User: The target is a DUF4157 domain-containing protein from Cyanobacteriota.

Target sequence: MPLVRSLRQAGYTVLFAKPPVQGAYGATNARKKMVWLAPITVELGIARQALIHEAVHAAQGCPKGKLTTIGWSYGLLPVVEREMKGVLYRNYPHAKHDVEREAFMMQGHPKAFELIAAALKQRCR

Starting minibinder sequence: MNLDDDPKTPKEREQAMFIFFQTGFVQKLEEAKNRKSVEKILRQLIRIAKKYNMKLSKQFKKFLKQLEKRYGIKIKFF

Co-folded model of the target and the binder:
Amino acid sequence: MPLVRSLRQAGYTVLFAKPPVQGAYGATNARKKMVWLAPITVELGIARQALIHEAVHAAQGCPKGKLTTIGWSYGLLPVVEREMKGVLYRNYPHAKHDVEREAFMMQGHPKAFELIAAALKQRCR
Amino acid sequence: MNLDDDPKTPKEREQAMFIFFQTGFVQKLEEAKNRKSVEKILRQLIRIAKKYNMKLSKQFKKFLKQLEKRYGIKIKFF
Repeated sequence: MPLVRSLRQAGYTVLFAKPPVQGAYGATNARKKMVWLAPITVELGIARQALIHEAVHAAQGCPKGKLTTIGWSYGLLPVVEREMKGVLYRNYPHAKHDVEREAFMMQGHPKAFELIAAALKQRCR
Repeated sequence: MNLDDDPKTPKEREQAMFIFFQTGFVQKLEEAKNRKSVEKILRQLIRIAKKYNMKLSKQFKKFLKQLEKRYGIKIKFF
């Protein structure tokens, strides 16, 4: 899968295993350059979306492990925006809202693989 | 740090997990271009939600009902 190759070329270890956070579909540790994709995402039919989400965080975490936005702009469907806002408002500090929004936005972007691969190459050397 | 490393309670972790599921299917439905594809994705979504006893949010259920009405699809959510 091309996105997995892009992650590995950027120095990431990609694990097809349960993330260290209970119940998570995926995880990214940008400081250790590790990405997890939970096997249940295949059964749930969201493996592509989950991988895109984590790969955005992988790019956001280059070069030094702190997540910063890439700067992409793309409209989310209103239902996605409302659900995401509710979760972010209740559970996350404001500074994390923009990085999470980028990851959710890219899940539906028609050029997601290309844009993420370019960001990984540029930001992760 | 890990994905969604900020959710603090079991309820908050469950909400993050289910929103990830719901947003994934919303994006699949957005990419669908015809009634047949929408119906296939909706049946898959309902089958999986039932198998894993997933609770869909009120807003997500409203979105699904709007799609059923738009495309003339009749699917029981129970």

The structures, and every verdict on whether binding rises, falls or holds, are computed rather than measured.

What happens when the first step puts Q22Y and F25S into the binder?

Model: The pair is predicted to impair binding, so the starting design remains the parent sequence. Both positions lie in helix 1, where Q22 grazes target E83 and F25 rests against target I46. The variant cannot be placed reliably. Serine may offer too little nonpolar surface for I46, but this step cannot separate the substitutions.

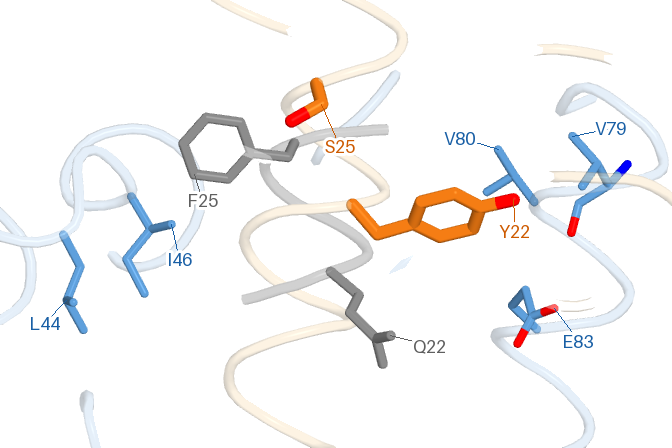
Q22Y and F25S near target L44, I46, V79, V80 and E83, with old side chains gray, new ones orange and target residues blue. Each close-up shows one of several predicted models, with close polar atoms joined by dashes; the discussion ignores those that don't recur across predictions.

User: What about M1F with F60Q?

Model: This scores below the parent sequence and is dropped. M1, in the N-terminal loop, only brushes target T28, while F60 in helix 3 brushes target V79 and E83. The variant's position on the target is uncertain, and such light contacts do not explain the decline.

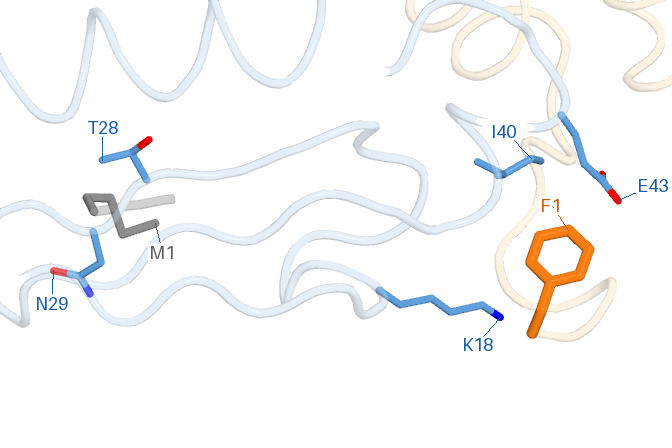
M1F, with the variant laid onto the earlier pose, near target K18, T28, N29, I40 and E43.

User: How does A16N fare?

Model: It is predicted to improve binding and joins the parent sequence. Alanine at this helix 1 position has no consistent partner, whereas the longer asparagine just reaches target V87, N91 and Y92. Binder I19 also gains contact with target M84, and binder F20 with target Q49, so the benefit may come from a closer fit of the helix.

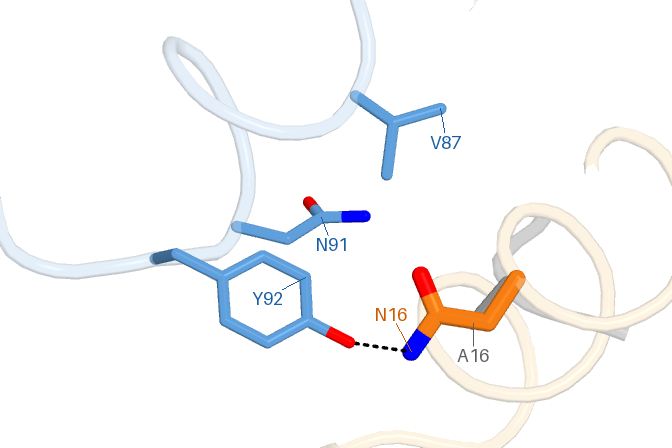
A16N beside target V87, N91 and Y92.

User: What does F20E do?

Model: It is predicted to be harmless, but with no gain it is not adopted. F20, in helix 1, nestles among target Y25, I46, Q49, A50, H53, F104 and Q107. Glutamate keeps only Y25 and F104 and approaches the like-charged target E54. Elsewhere, binder I19 loses target M84, while binder K8 and M54 reach target Y92 and L44, respectively. The contacts do not clearly explain why losing the ring costs so little.

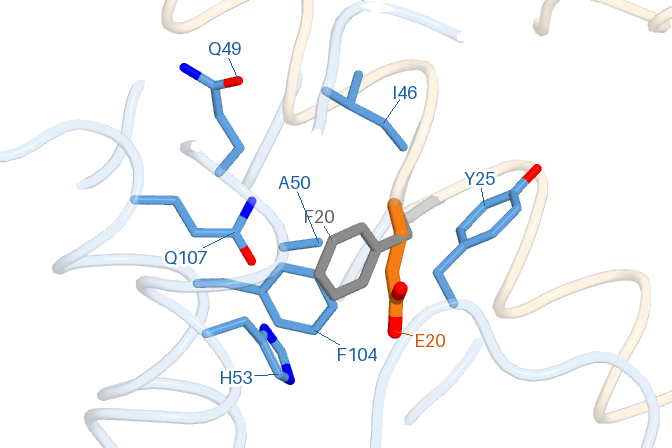
F20E among target Y25, I46, Q49, A50, H53, F104 and Q107.

User: And D6Q together with F20E?

Model: The combination is expected to enhance affinity, and both are carried forward. In the N-terminal loop, Q6 settles against target V21, which D6 only skims. E20 gives up most of the ring's contacts but lies against target Y25 and hydrogen-bonds to its backbone. Binder R13 and N16 gain hydrogen bonds to target Q22 and the G23 backbone, respectively, though binder V26 loses target L77.

Since F20E alone is neutral, D6Q appears to make the difference, at least alongside E20. An uncharged amide plausibly sits beside valine more comfortably than a carboxylate does.

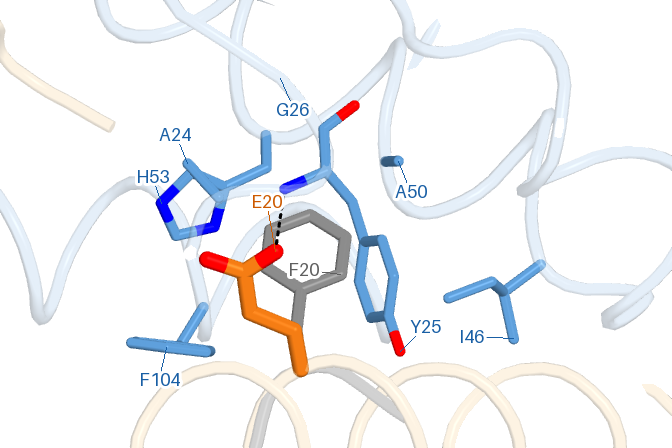
F20E among target A24, Y25, G26, I46, A50, H53 and F104.

User: What is the effect of S57N and F63I?

Model: They are expected to reduce affinity, and neither is kept. S57, in the loop before helix 3, hydrogen-bonds to target E83, which asparagine hardly reaches. In helix 3, isoleucine meets target V79 as F63 does, but binder V26 loses its own contact there. A new hydrogen bond from binder Q27 to target Q107 apparently does not compensate. Either substitution could be responsible.

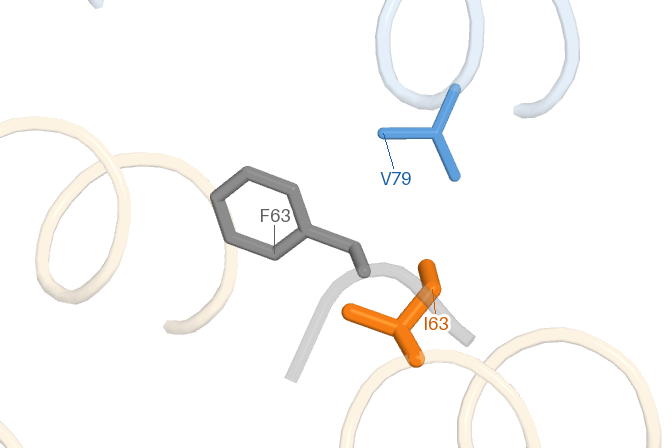
F63I beside target V79.

User: How do F25Y and K28Q compare with the parent sequence?

Model: They score above it, and both are retained. In helix 1, the new tyrosine preserves the ring's contact with target I46, adds contact with target L44 and hydrogen-bonds to the L44 backbone. Q28 keeps lysine's hydrogen bond to the target G45 backbone and turns a simple contact with target Q49 into another. Binder Q27 also bonds to target Q107. Each substitution adds a polar link while keeping existing partners, so either or both may contribute.

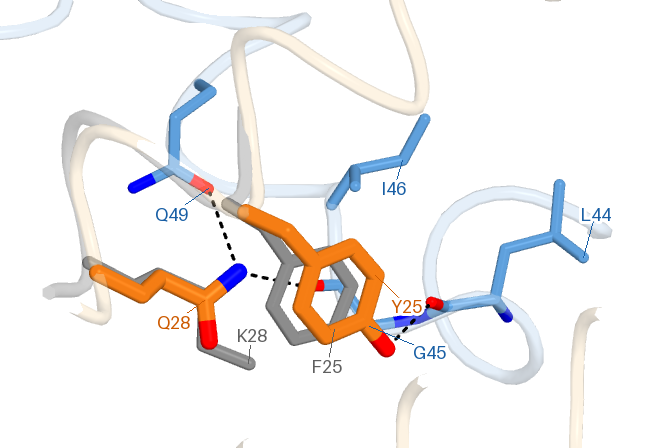
F25Y and K28Q with target L44, G45, I46 and Q49.

User: What comes of I19T and G24A?

Model: This helix 1 pair is predicted to be helpful and enters the parent sequence. Threonine keeps isoleucine's contacts with target E83 and V87 and adds target F104. Alanine's methyl group rests on target I46 and Q49, which glycine scarcely reaches, and binder M17 gains contact with target A24. Filling a small gap and steadying the helix with alanine could help, as could threonine's polarity beside E83, but their shares are unknown.

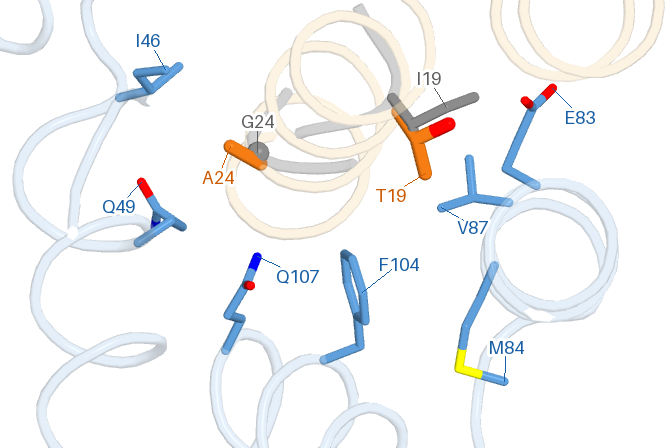
I19T and G24A with target I46, Q49, E83, M84, V87, F104 and Q107.

User: What about M1R?

Model: Predicted binding is essentially unchanged, so M1 stays. Arginine loses methionine's contact with target A24 but keeps the backbone hydrogen bonds to target T28 and E54. These need no particular side chain, which may explain the tolerance.

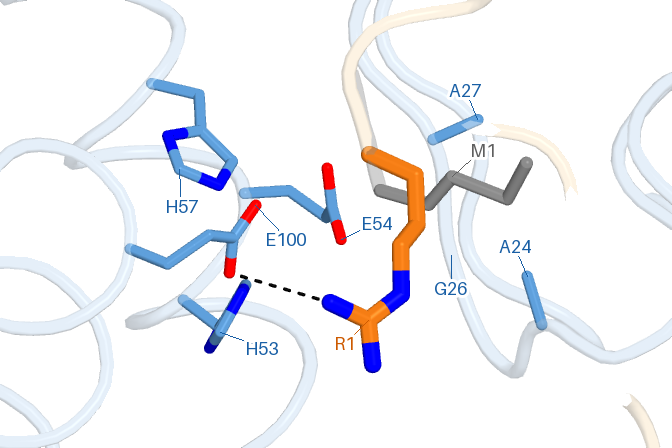
M1R near target A24, G26, A27, H53, E54, H57 and E100.

User: And Q15R?

Model: It scores level with the parent sequence and is set aside. Q15, in helix 1, hydrogen-bonds to target N91. Arginine instead lies against target R90, bringing positive charges together, and binder E12 loses contact with N91. The new packing may offset these drawbacks.

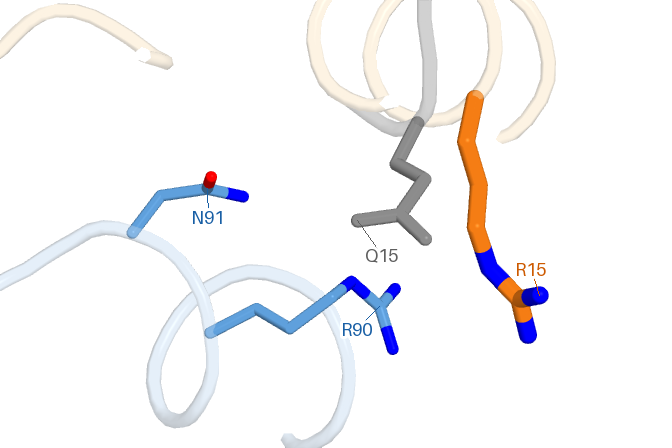
Q15R beside target R90 and N91.

User: What does Q22Y do by itself?

Model: It is predicted to be harmless, and the parent sequence stands. Glutamine's faint contact with target E83 disappears, tyrosine finds no lasting partner, and binder M17 loses target A24. This tolerance points toward F25S as the trouble in the first step, although the surrounding sequence now differs.

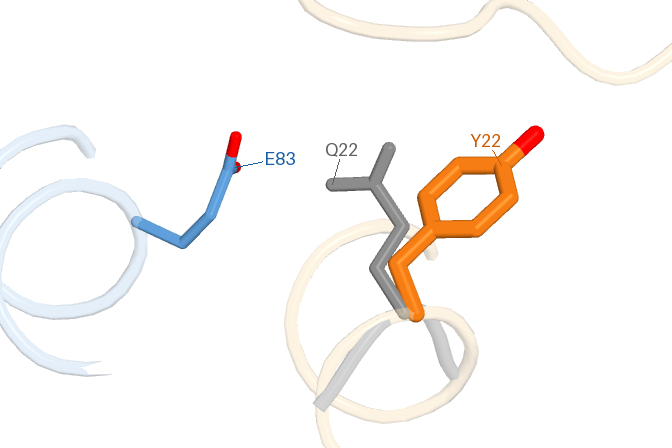
Q22Y near target E83.

User: How about M17D with F60D?

Model: Together they are predicted to impair binding severely and are discarded. M17, in helix 1, covers target G23, A24 and Y25, while F60 lightly meets target V79 and E83. No dependable binding arrangement emerges for the variant. A short, charged aspartate seems a poor replacement for either nonpolar side chain. Both unfavorable variants at position 60 remove its ring, which might support the binder's fold, but neither isolates that change.

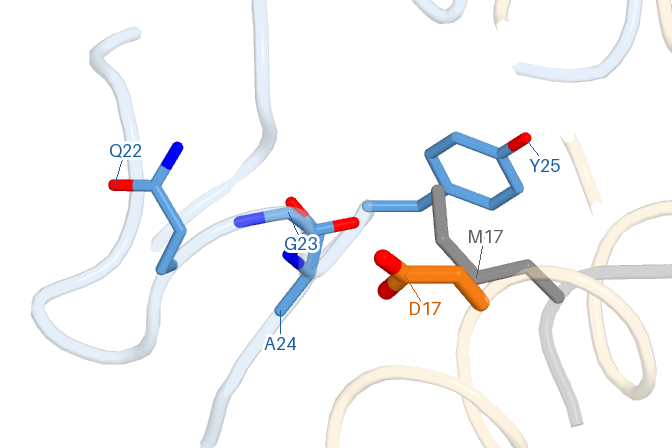
M17D near target Q22, G23, A24 and Y25.

User: What happens with D4E?

Model: It is expected to leave affinity about the same, so D4 remains. Both acids form a salt bridge from the N-terminal loop to target R31, suggesting that charge matters more than length here.

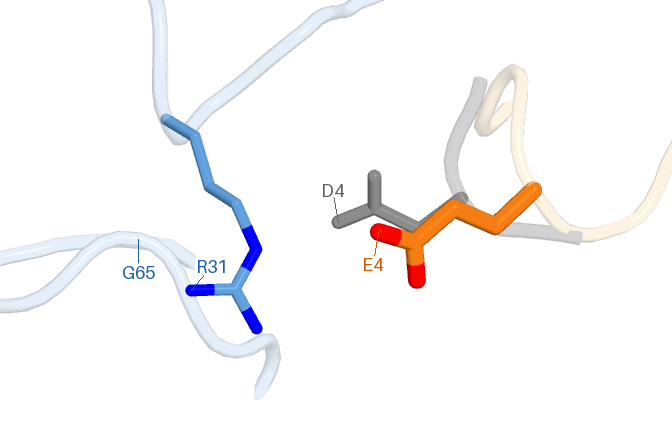
D4E near target R31 and G65.

User: What about R13P and F21S?

Model: This helix 1 pair scores far below the parent sequence and is rejected. Proline touches target Q22 and G23 but lacks arginine's hydrogen bond to Q22. F21 lies against target L44 and I46, whereas serine keeps I46, loses L44 and hydrogen-bonds to target Y25. The binder shifts, with its M17 leaving target A24 for L44. Proline may distort the helix and serine may leave a nonpolar patch poorly covered, but the effects cannot be separated.

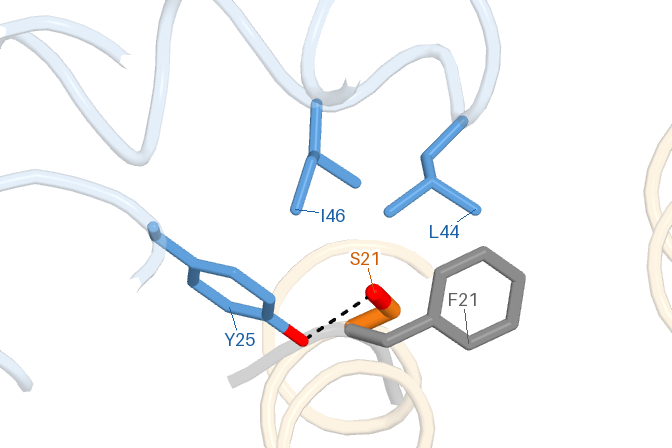
F21S near target Y25, L44 and I46.

User: How does M1L fare?

Model: It is predicted to be neutral and is not kept. Leucine makes no persistent contact, losing target A24 and the backbone bonds to target T28 and E54. Binder E31 also loses its salt bridge to target R48. Even the terminal backbone bonds therefore seem dispensable, which tempers the explanation for M1R.

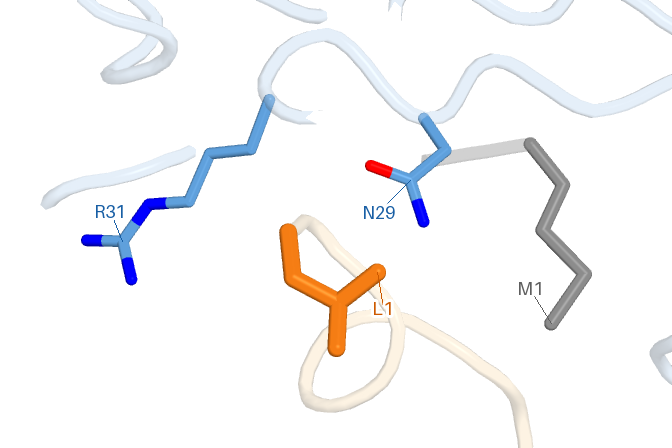
M1L, with the old binder laid onto the new pose, near target N29 and R31.

User: And D5S?

Model: It scores about the same as the parent sequence, which keeps D5. In the N-terminal loop, aspartate touches target Y92, while serine touches target K96 instead. This looks like an even trade, with little need for the negative charge.

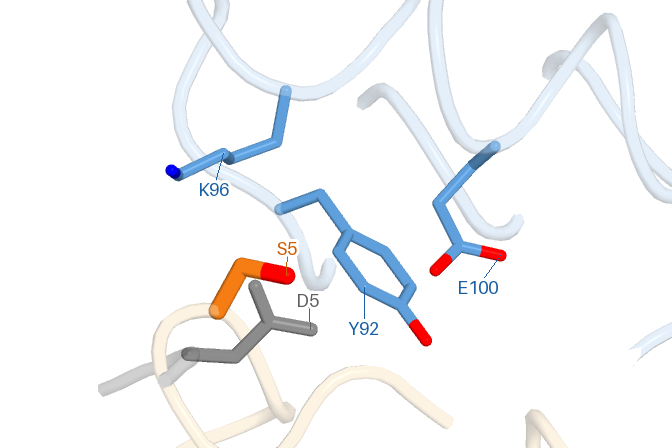
D5S near target Y92, K96 and E100.

User: What does L3V do?

Model: It is predicted to improve binding and is adopted. In the same loop, leucine contacts target P20, V21, A27, N29 and W36. Valine keeps only V21 and N29, along with the backbone pairing to target T28. Meanwhile, hydrogen bonds reappear from binder N16 and E20 to the backbones of target G23 and Y25, respectively. Valine favors extended backbones, so it may suit pairing with the target strand and let helix 1 settle better.

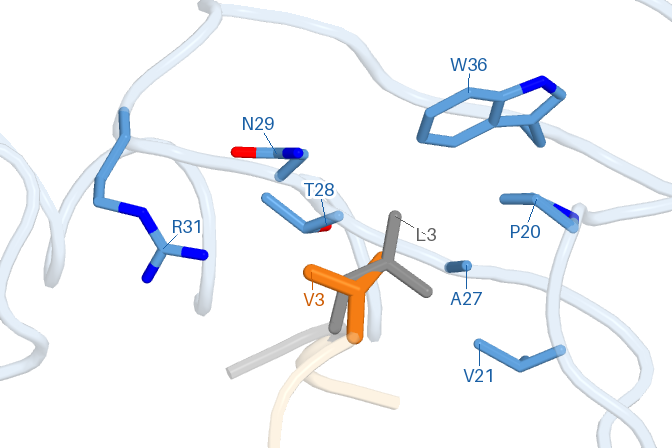
L3V among target P20, V21, A27, T28, N29, R31 and W36.

User: Which design is best overall, and what does this target want from a binder?

Model: The design carrying L3V, D6Q, A16N, I19T, F20E, G24A, F25Y and K28Q scores far above the start, and its interface is modelled with confidence.

Final sequence: MNVDDQPKTPKEREQNMFTEFQTAYVQQLEEAKNRKSVEKILRQLIRIAKKYNMKLSKQFKKFLKQLEKRYGIKIKFF

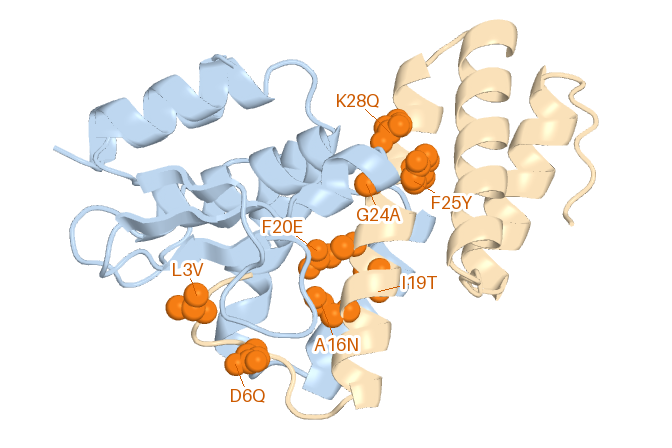
The whole final complex, with the target pale blue, the binder pale orange and side chains that differ from the start as orange spheres.

The predictions favor an interface carried by helix 1. Around target L44 and I46, they favor aromatic rings at binder positions 21 and 25 and a small alanine at 24. Binder M17 covers the target's G23 to Y25 stretch, with binder T19 against target E83 and V87.

They also favor polar side chains that reach exposed target backbone: binder N16 to G23, E20 to Y25, Y25 to L44 and Q28 to G45. In the N-terminal loop, they prefer a compact valine at 3 and an uncharged glutamine at 6, both against target V21. Binder positions 1, 4, 5, 15 and 22 tolerate some variation without predicted gain.

The changes to avoid, on evidence from paired substitutions only, are serine at 21 or 25, aspartate at 17, proline at 13, polar replacements for F60, and disturbing S57 and F63 together.